Designing a minibinder for GDP-mannose pyrophosphatase

The target is GDP-mannose pyrophosphatase from Ferrovum.

Target sequence: MLLDWNLPDHPWPDFTERTLDSAQRYRGALLDVHEDRVQLPNGQEATREYIRHHGAAAIIPLLDEKTVLLEYQFRYPQRRHYFEIPAGKLDLGEDPLKAAQRELQEETGYRAGRWKKLMCLDLCIAYSTEQITYFLAQDLIFEEIRRDEEEFLETLAVPLEEAWRWVETGRICDAKTVAGLLWLKTLSPT

Starting binder: SNKTIEELIEEIEEKIKQANIILAVEGDYPTLILRIRGKNIDEKYEIYKEALKALDELKEKLKQ

Predicted complex (target, then binder):
């Protein structure tokens, strides 16, 4: 039994927390960590830590109806290799579509003739402002691989049915990739 | 298909060599993965599609 996702505009409770002050606690090459004091709905005060992030674009690149491009690379925080859809961070104020087009070419060597925005995902809402805008890219044309020998990723063409099977078995376990591939599955296929 | 199982296996093996394809097996489900690298990617992709077709034919014969 599924719940009705067309919820009314009101009257859900308002649990807004009001910012009392804000401080940047750490700023490195990647992370921009803030700590705020907030007033809770009951008037009590609490602390909220979070990471400010400019957002990212992710691309589901289809070579044809049955074949997707994935990247294979090492991710240091988990010290593991992952199969991922291509993605990249936005520059400040950058249009997500332009970022997606740039990242697709830079990482895979393909450009795409047809683009469709699919959705926007809030990746880690408990502690980050990161939003990922997803694009479906089709009518791919290979241009040129520009990666140096020192770039440590593999671009792979994988049957889409197998990519979905990898989600089911856990071979694909990167959250943005799982979400994108499963979203695509709900749109395409019966 | 009039091809034998042995003929399909040989075809797949030859195409794997031609396009630098990876054979991947998840449980009892084999598939082929194409590495996007090097020269002549469009040609390698066509070879890859032919190899996938041969693999599908092989899987059908093995269901018998």
């Amino acid at each position: 039994m599924l719940l009705d996702w067309n919820l009314p505009d009101h009257p859900w409770p308002d649990f807004t927390e009001r910012t009392l002050d804000s401080a940047q606690r750490y700023r490195g090459a990647l992370l921009d960590v803030h700590e705020d004091r907030v007033q809770l709905p009951n008037g009590q005060e609490a602390t909220r830590e979070y990471i400010r992030h400019h957002g990212a674009a992710a691309i589901i690149p289809l070579l044809d109806e049955k074949t997707v491009l994935l990247e294979y690379q090492f991710r240091y925080p988990q010290r593991r290799h992952y199969f991922e859809i291509p993605a990249g961070k936005l520059d400040l104020g950058e249009d997500p579509l332009k970022a997606a087009q740039r990242e697709l070419q830079e990482e895979t060597g393909y450009r795409a003739g047809r683009w469709k925005k699919l959705m926007c995902l809030d990746l880690c809402i408990a502690y980050s402002t990161e939003q990922i805008t997803y694009f479906l890219a089709q009518d791919l044309i290979f241009e040129e691989i520009r990666r140096d020998e020192e770039e440590f990723l593999e671009t792979l063409a994988v049957p889409l049915e197998e990519a979905w099977r990898w989600v089911e078995t856990g071979r694909i376990c990167d959250a943005k990739t799982v979400a994108g591939l499963l979203w695509l599955k709900t749109l395409s296929p019966t | 298909s009039n091809k034998t199982i042995e003929e399909l296996i040989e075809e797949i093996e030859e195409k794997i060599k031609q396009a630098n394809i990876i054979l991947a097996v998840e449980g009892d489900y084999p598939t082929l993965i194409l590495r996007i690298r090097g020269k002549n990617i469009d040609e390698k992709y066509e070879i890859y599609k032919e190899a996938l077709k041969a693999l599908d034919e092989l899987k059908e014969k093995l269901k018998q």

Every structure and every effect on binding described here is a computer prediction, not a measurement.

Problem: What does E26D+L32Y, with a replacement on each binder strand, do to the starting design?

Solution: The pair is predicted to be deleterious. D26 keeps the glutamate's hydrogen bond to target T169 and salt bridge to R171. L32 grazes target A157 and P159, Y32 only P159, and binder Y29 loses its packing against target E162. Neither replacement can be blamed separately.

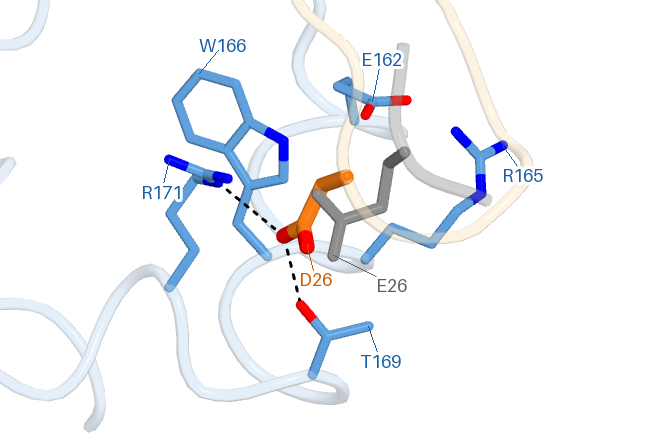
E26D beside target E162, R165, W166, T169 and R171, with the old side chain gray, the new one orange and target residues blue. Dashes in these pictures mark polar contacts in a single prediction; the description keeps to bonds found in a majority of the models.

Problem: How does E26Y compare with the starting design?

Solution: It is predicted to be strongly deleterious, and the binder cannot be placed reliably. Tyrosine is bulkier than glutamate and lacks the charge to pair with target R171, either of which may be responsible.

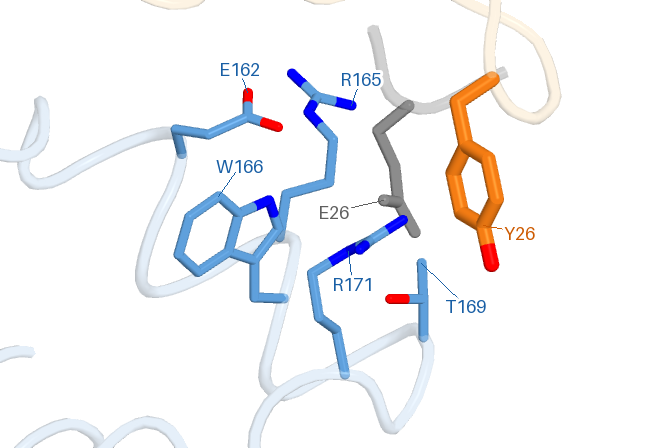
E26Y overlaid on the earlier pose, near target E162, R165, W166, T169 and R171.

Problem: What follows from I33H on the binder's second strand?

Solution: A strongly deleterious effect is predicted. I33 rests against target L156, V158 and W166, whereas the variant has no dependable binding position. This hydrophobic patch probably suits isoleucine better than the more polar histidine.

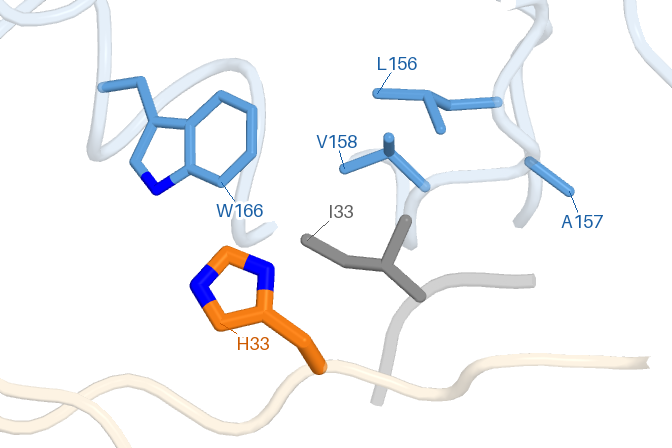
I33H overlaid on the earlier pose, near target L156, A157, V158 and W166.

Problem: What about L32W, one position earlier?

Solution: This trial is predicted to be deleterious. Leucine brushes target A157 and P159, while the larger tryptophan only skims P159. Binder V25 and E26 actually gain contacts with target R171, so the contacts do not explain the decline.

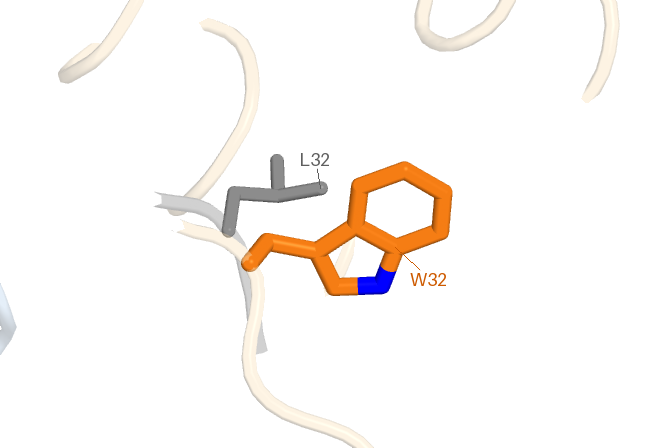
L32W on the binder.

Problem: How does K49N, in the binder's second helix, fare?

Solution: It is predicted to be neutral. Lysine and asparagine alike scarcely reach target D64, so there seems little to lose or gain. The starting design remains the best design so far.

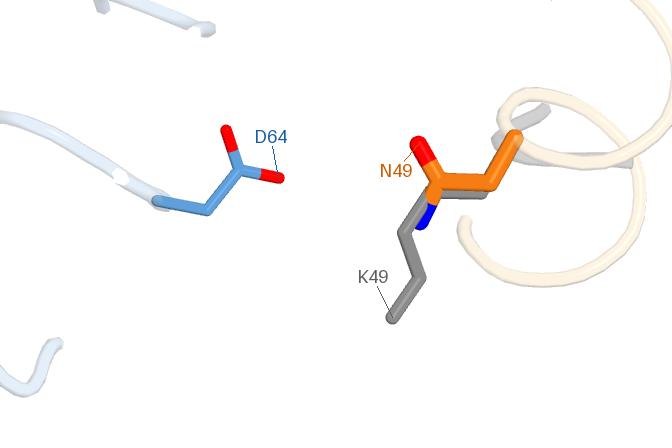
K49N beside target D64.

Problem: What happens with Y29L+G38V, in the binder's second strand and the following loop?

Solution: Together they are predicted to be strongly deleterious, leaving the binder's placement uncertain. Beforehand, Y29 lies against target E162 and R165, and G38 has no lasting target contact. Losing the ring or restricting a flexible glycine could be the cause, but the trial cannot separate them.

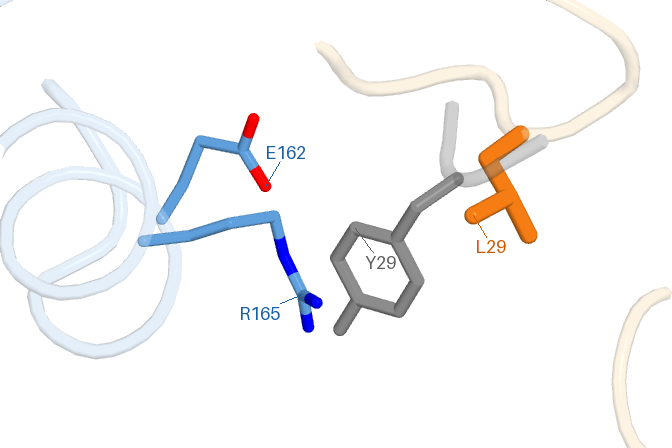
Y29L overlaid on the earlier pose, near target E162 and R165.

Problem: What is the effect of Y48M in the second helix?

Solution: The replacement is predicted to be strongly deleterious. Y48 hydrogen-bonds to the backbone of target A157, and with methionine no reliable complex emerges. Both the hydroxyl and the rigid ring are gone, so either loss might matter.

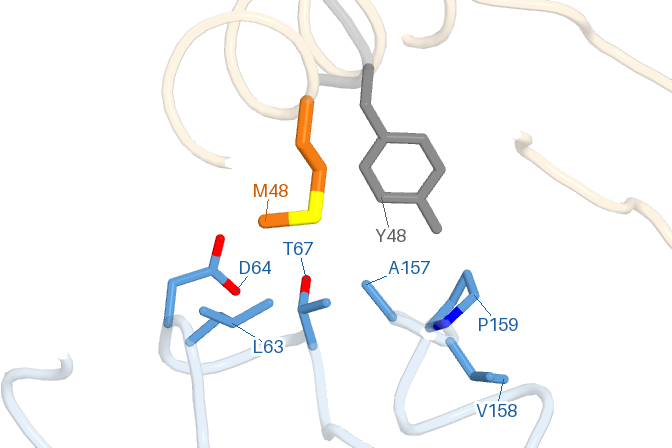
Y48M overlaid on the earlier pose, near target L63, D64, T67, A157, V158 and P159.

Problem: What does Y45E do, a turn earlier in that helix?

Solution: Its predicted effect is strongly deleterious, with no trustworthy binding arrangement. Y45 packs against target L63 and hydrogen-bonds to D64. Glutamate offers less hydrophobic surface and would probably repel that aspartate.

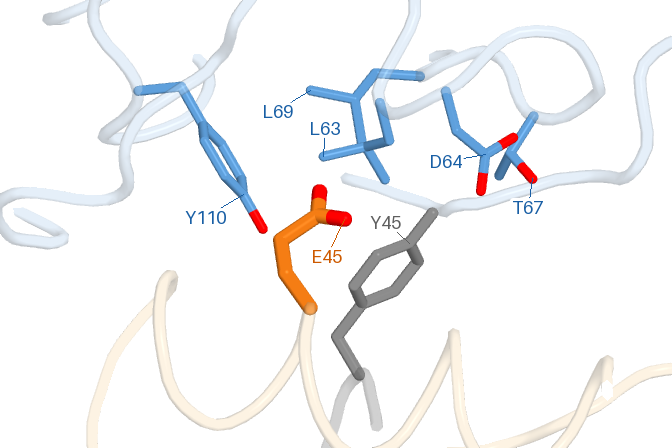
Y45E overlaid on the earlier pose, near target L63, D64, T67, L69 and Y110.

Problem: How does the design respond to D42P, early in the same helix?

Solution: D42P is predicted to be beneficial and is carried forward. Aspartate only grazes target F142, proline makes no steady contact here, and binder Y29 stops packing against target E162. The contacts do not explain the gain, though proline may steady the start of the helix.

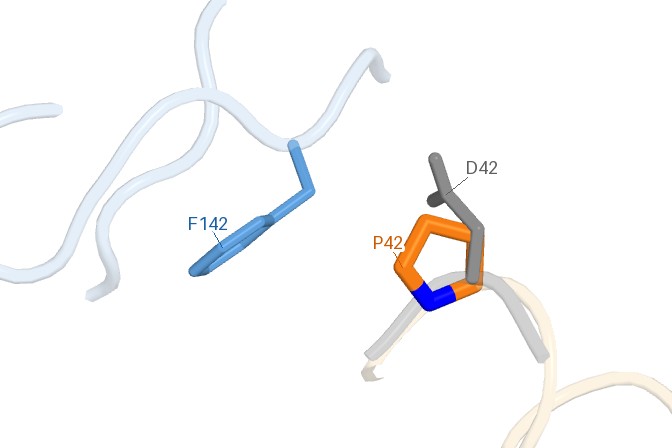
D42P beside target F142.

Problem: With P42 in place, what does Y29N+P30I do on the second strand?

Solution: The pair is predicted to be beneficial and joins the best design so far. Where Y29 simply rests against target R165, N29 keeps that packing and hydrogen-bonds to target E162 and R165. A small amide plausibly suits these charged neighbours. Neither P30 nor I30 steadily contacts the target, but isoleucine generally fits a strand better, so either replacement could contribute.

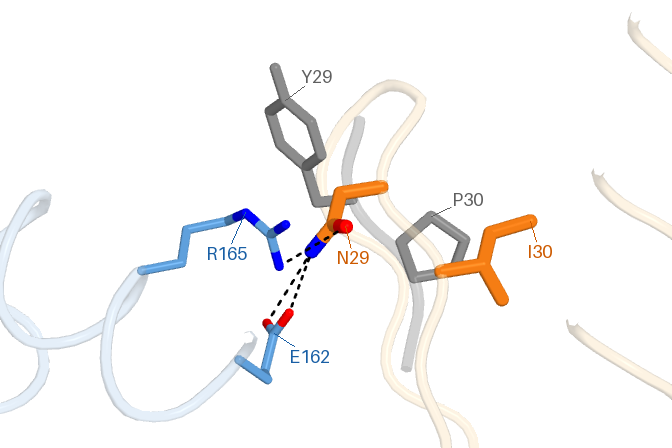
Y29N+P30I beside target E162 and R165.

Problem: What comes of adding A24L on the first strand?

Solution: A beneficial effect is predicted. Alanine has no steady target contact, whereas leucine reaches target W166, probably extending the hydrophobic packing around binder I33. The best design so far now carries A24L+Y29N+P30I+D42P.

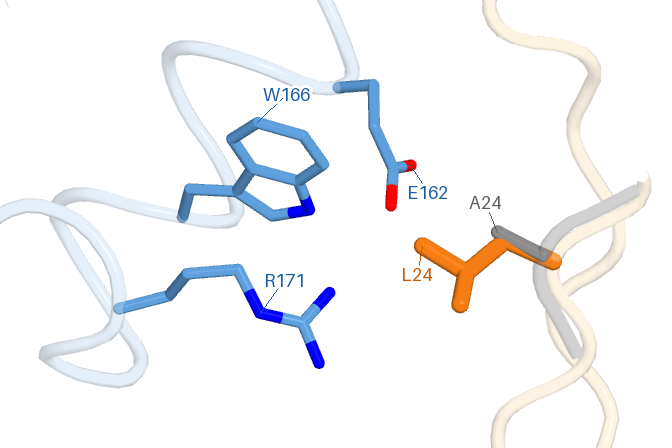
A24L beside target E162, W166 and R171.

Problem: How does Y45K compare with that design?

Solution: It is predicted to be strongly deleterious. Lysine retains the packing against target L63 but loses the hydrogen bond to D64, and binder I36 loses contact with target L69. Since both charges fare poorly at binder position 45, tyrosine's shape and hydroxyl seem to matter more than charge matching.

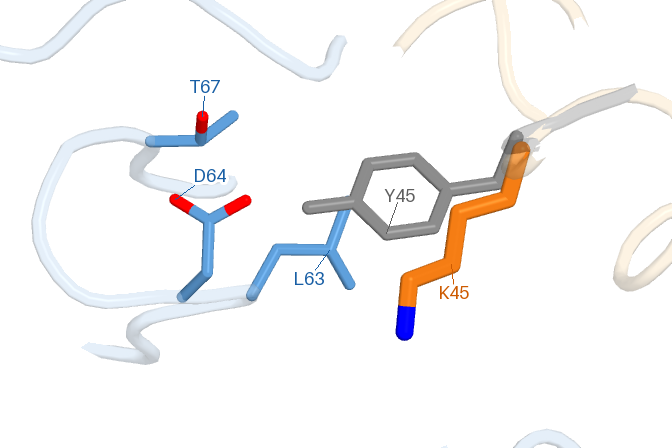
Y45K beside target L63, D64 and T67.

Problem: What does Y48F do to the best design so far?

Solution: This replacement is predicted to be neutral and is not kept. The hydrogen bond to the backbone of target A157 disappears, while F48 packs against target P159. Given the methionine result on the starting design, the aromatic ring appears more important than the hydroxyl.

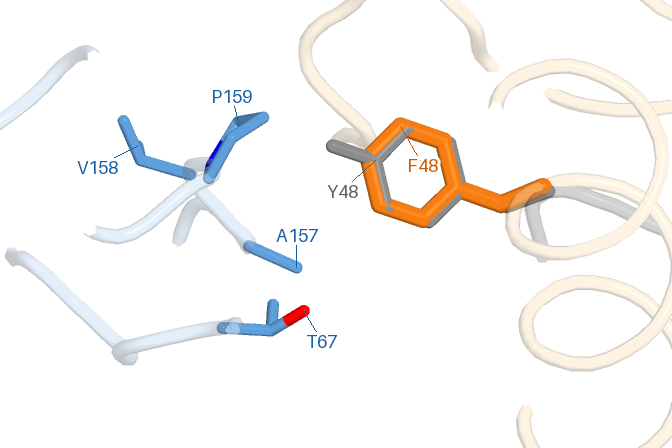
Y48F beside target T67, A157, V158 and P159.

Problem: What about L52F, farther along the second helix?

Solution: The predicted effect is neutral, so leucine stays. Phenylalanine settles against target P159, which leucine hardly reaches, but binder Y48 loses its hydrogen bond to target A157. The gain and loss may cancel.

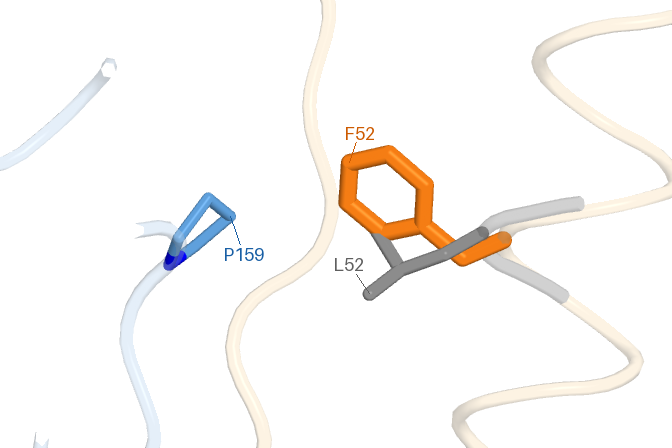
L52F beside target P159.

Problem: What happens with I36R, in the loop after the binder's second strand?

Solution: I36R is predicted to be strongly deleterious and is dropped. Arginine preserves isoleucine's packing against target L69 and T155 and its backbone hydrogen bond with T155. It adds packing against target Y110 and hydrogen bonds to T155 and the T108 backbone. These contacts do not explain the result, though partly burying a charge may be costly.

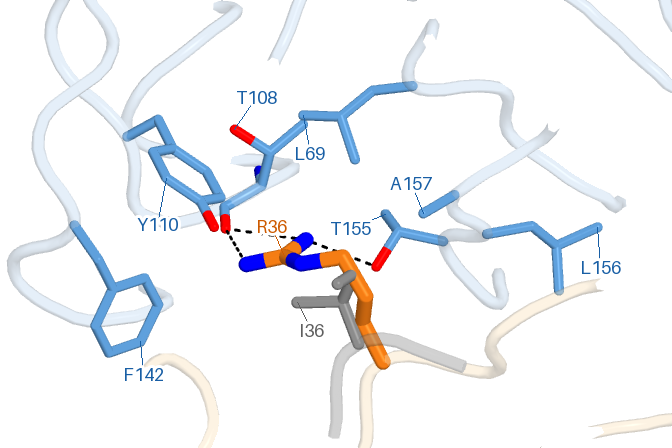
I36R beside target L69, T108, Y110, F142, T155, L156 and A157.

The best design overall carries A24L+Y29N+P30I+D42P. It is predicted to be far better than the start, and its interface is modelled with confidence.

Final binder: SNKTIEELIEEIEEKIKQANIILLVEGDNITLILRIRGKNIPEKYEIYKEALKALDELKEKLKQ

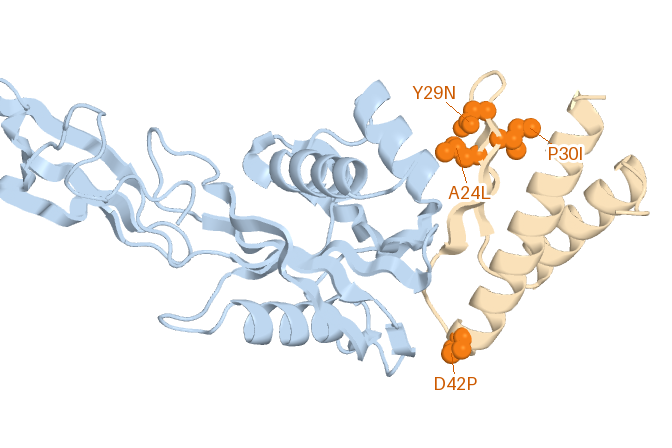
The final complex, with the target pale blue, the binder pale orange and the side chains of A24L+Y29N+P30I+D42P as orange spheres.

The predictions favor a binder whose backbone at L34 and I36 hydrogen-bonds to the backbone of target A157 and T155, with hydrophobic side chains around this pairing. Binder I33 covers target L156, V158 and W166, binder L24 also meets W166, and binder I36 lies against target L69. Binder I41 packs against target F142, as does P42 in the final model.

On the helix, the predictions favor tyrosine at 45, facing target L63 and D64, and an aromatic ring at 48. Polar side chains complete the interface: binder E26 pairs with target R171, binder R35 and R37 with target E154, and binder N29, introduced alongside I30, meets target E162 and R165.

They disfavor charged replacements at binder positions 36 and 45, histidine at 33, tyrosine at 26, methionine at 48 and a bulky aromatic at 32. Added contacts alone, as I36R shows, do not ensure better predicted binding.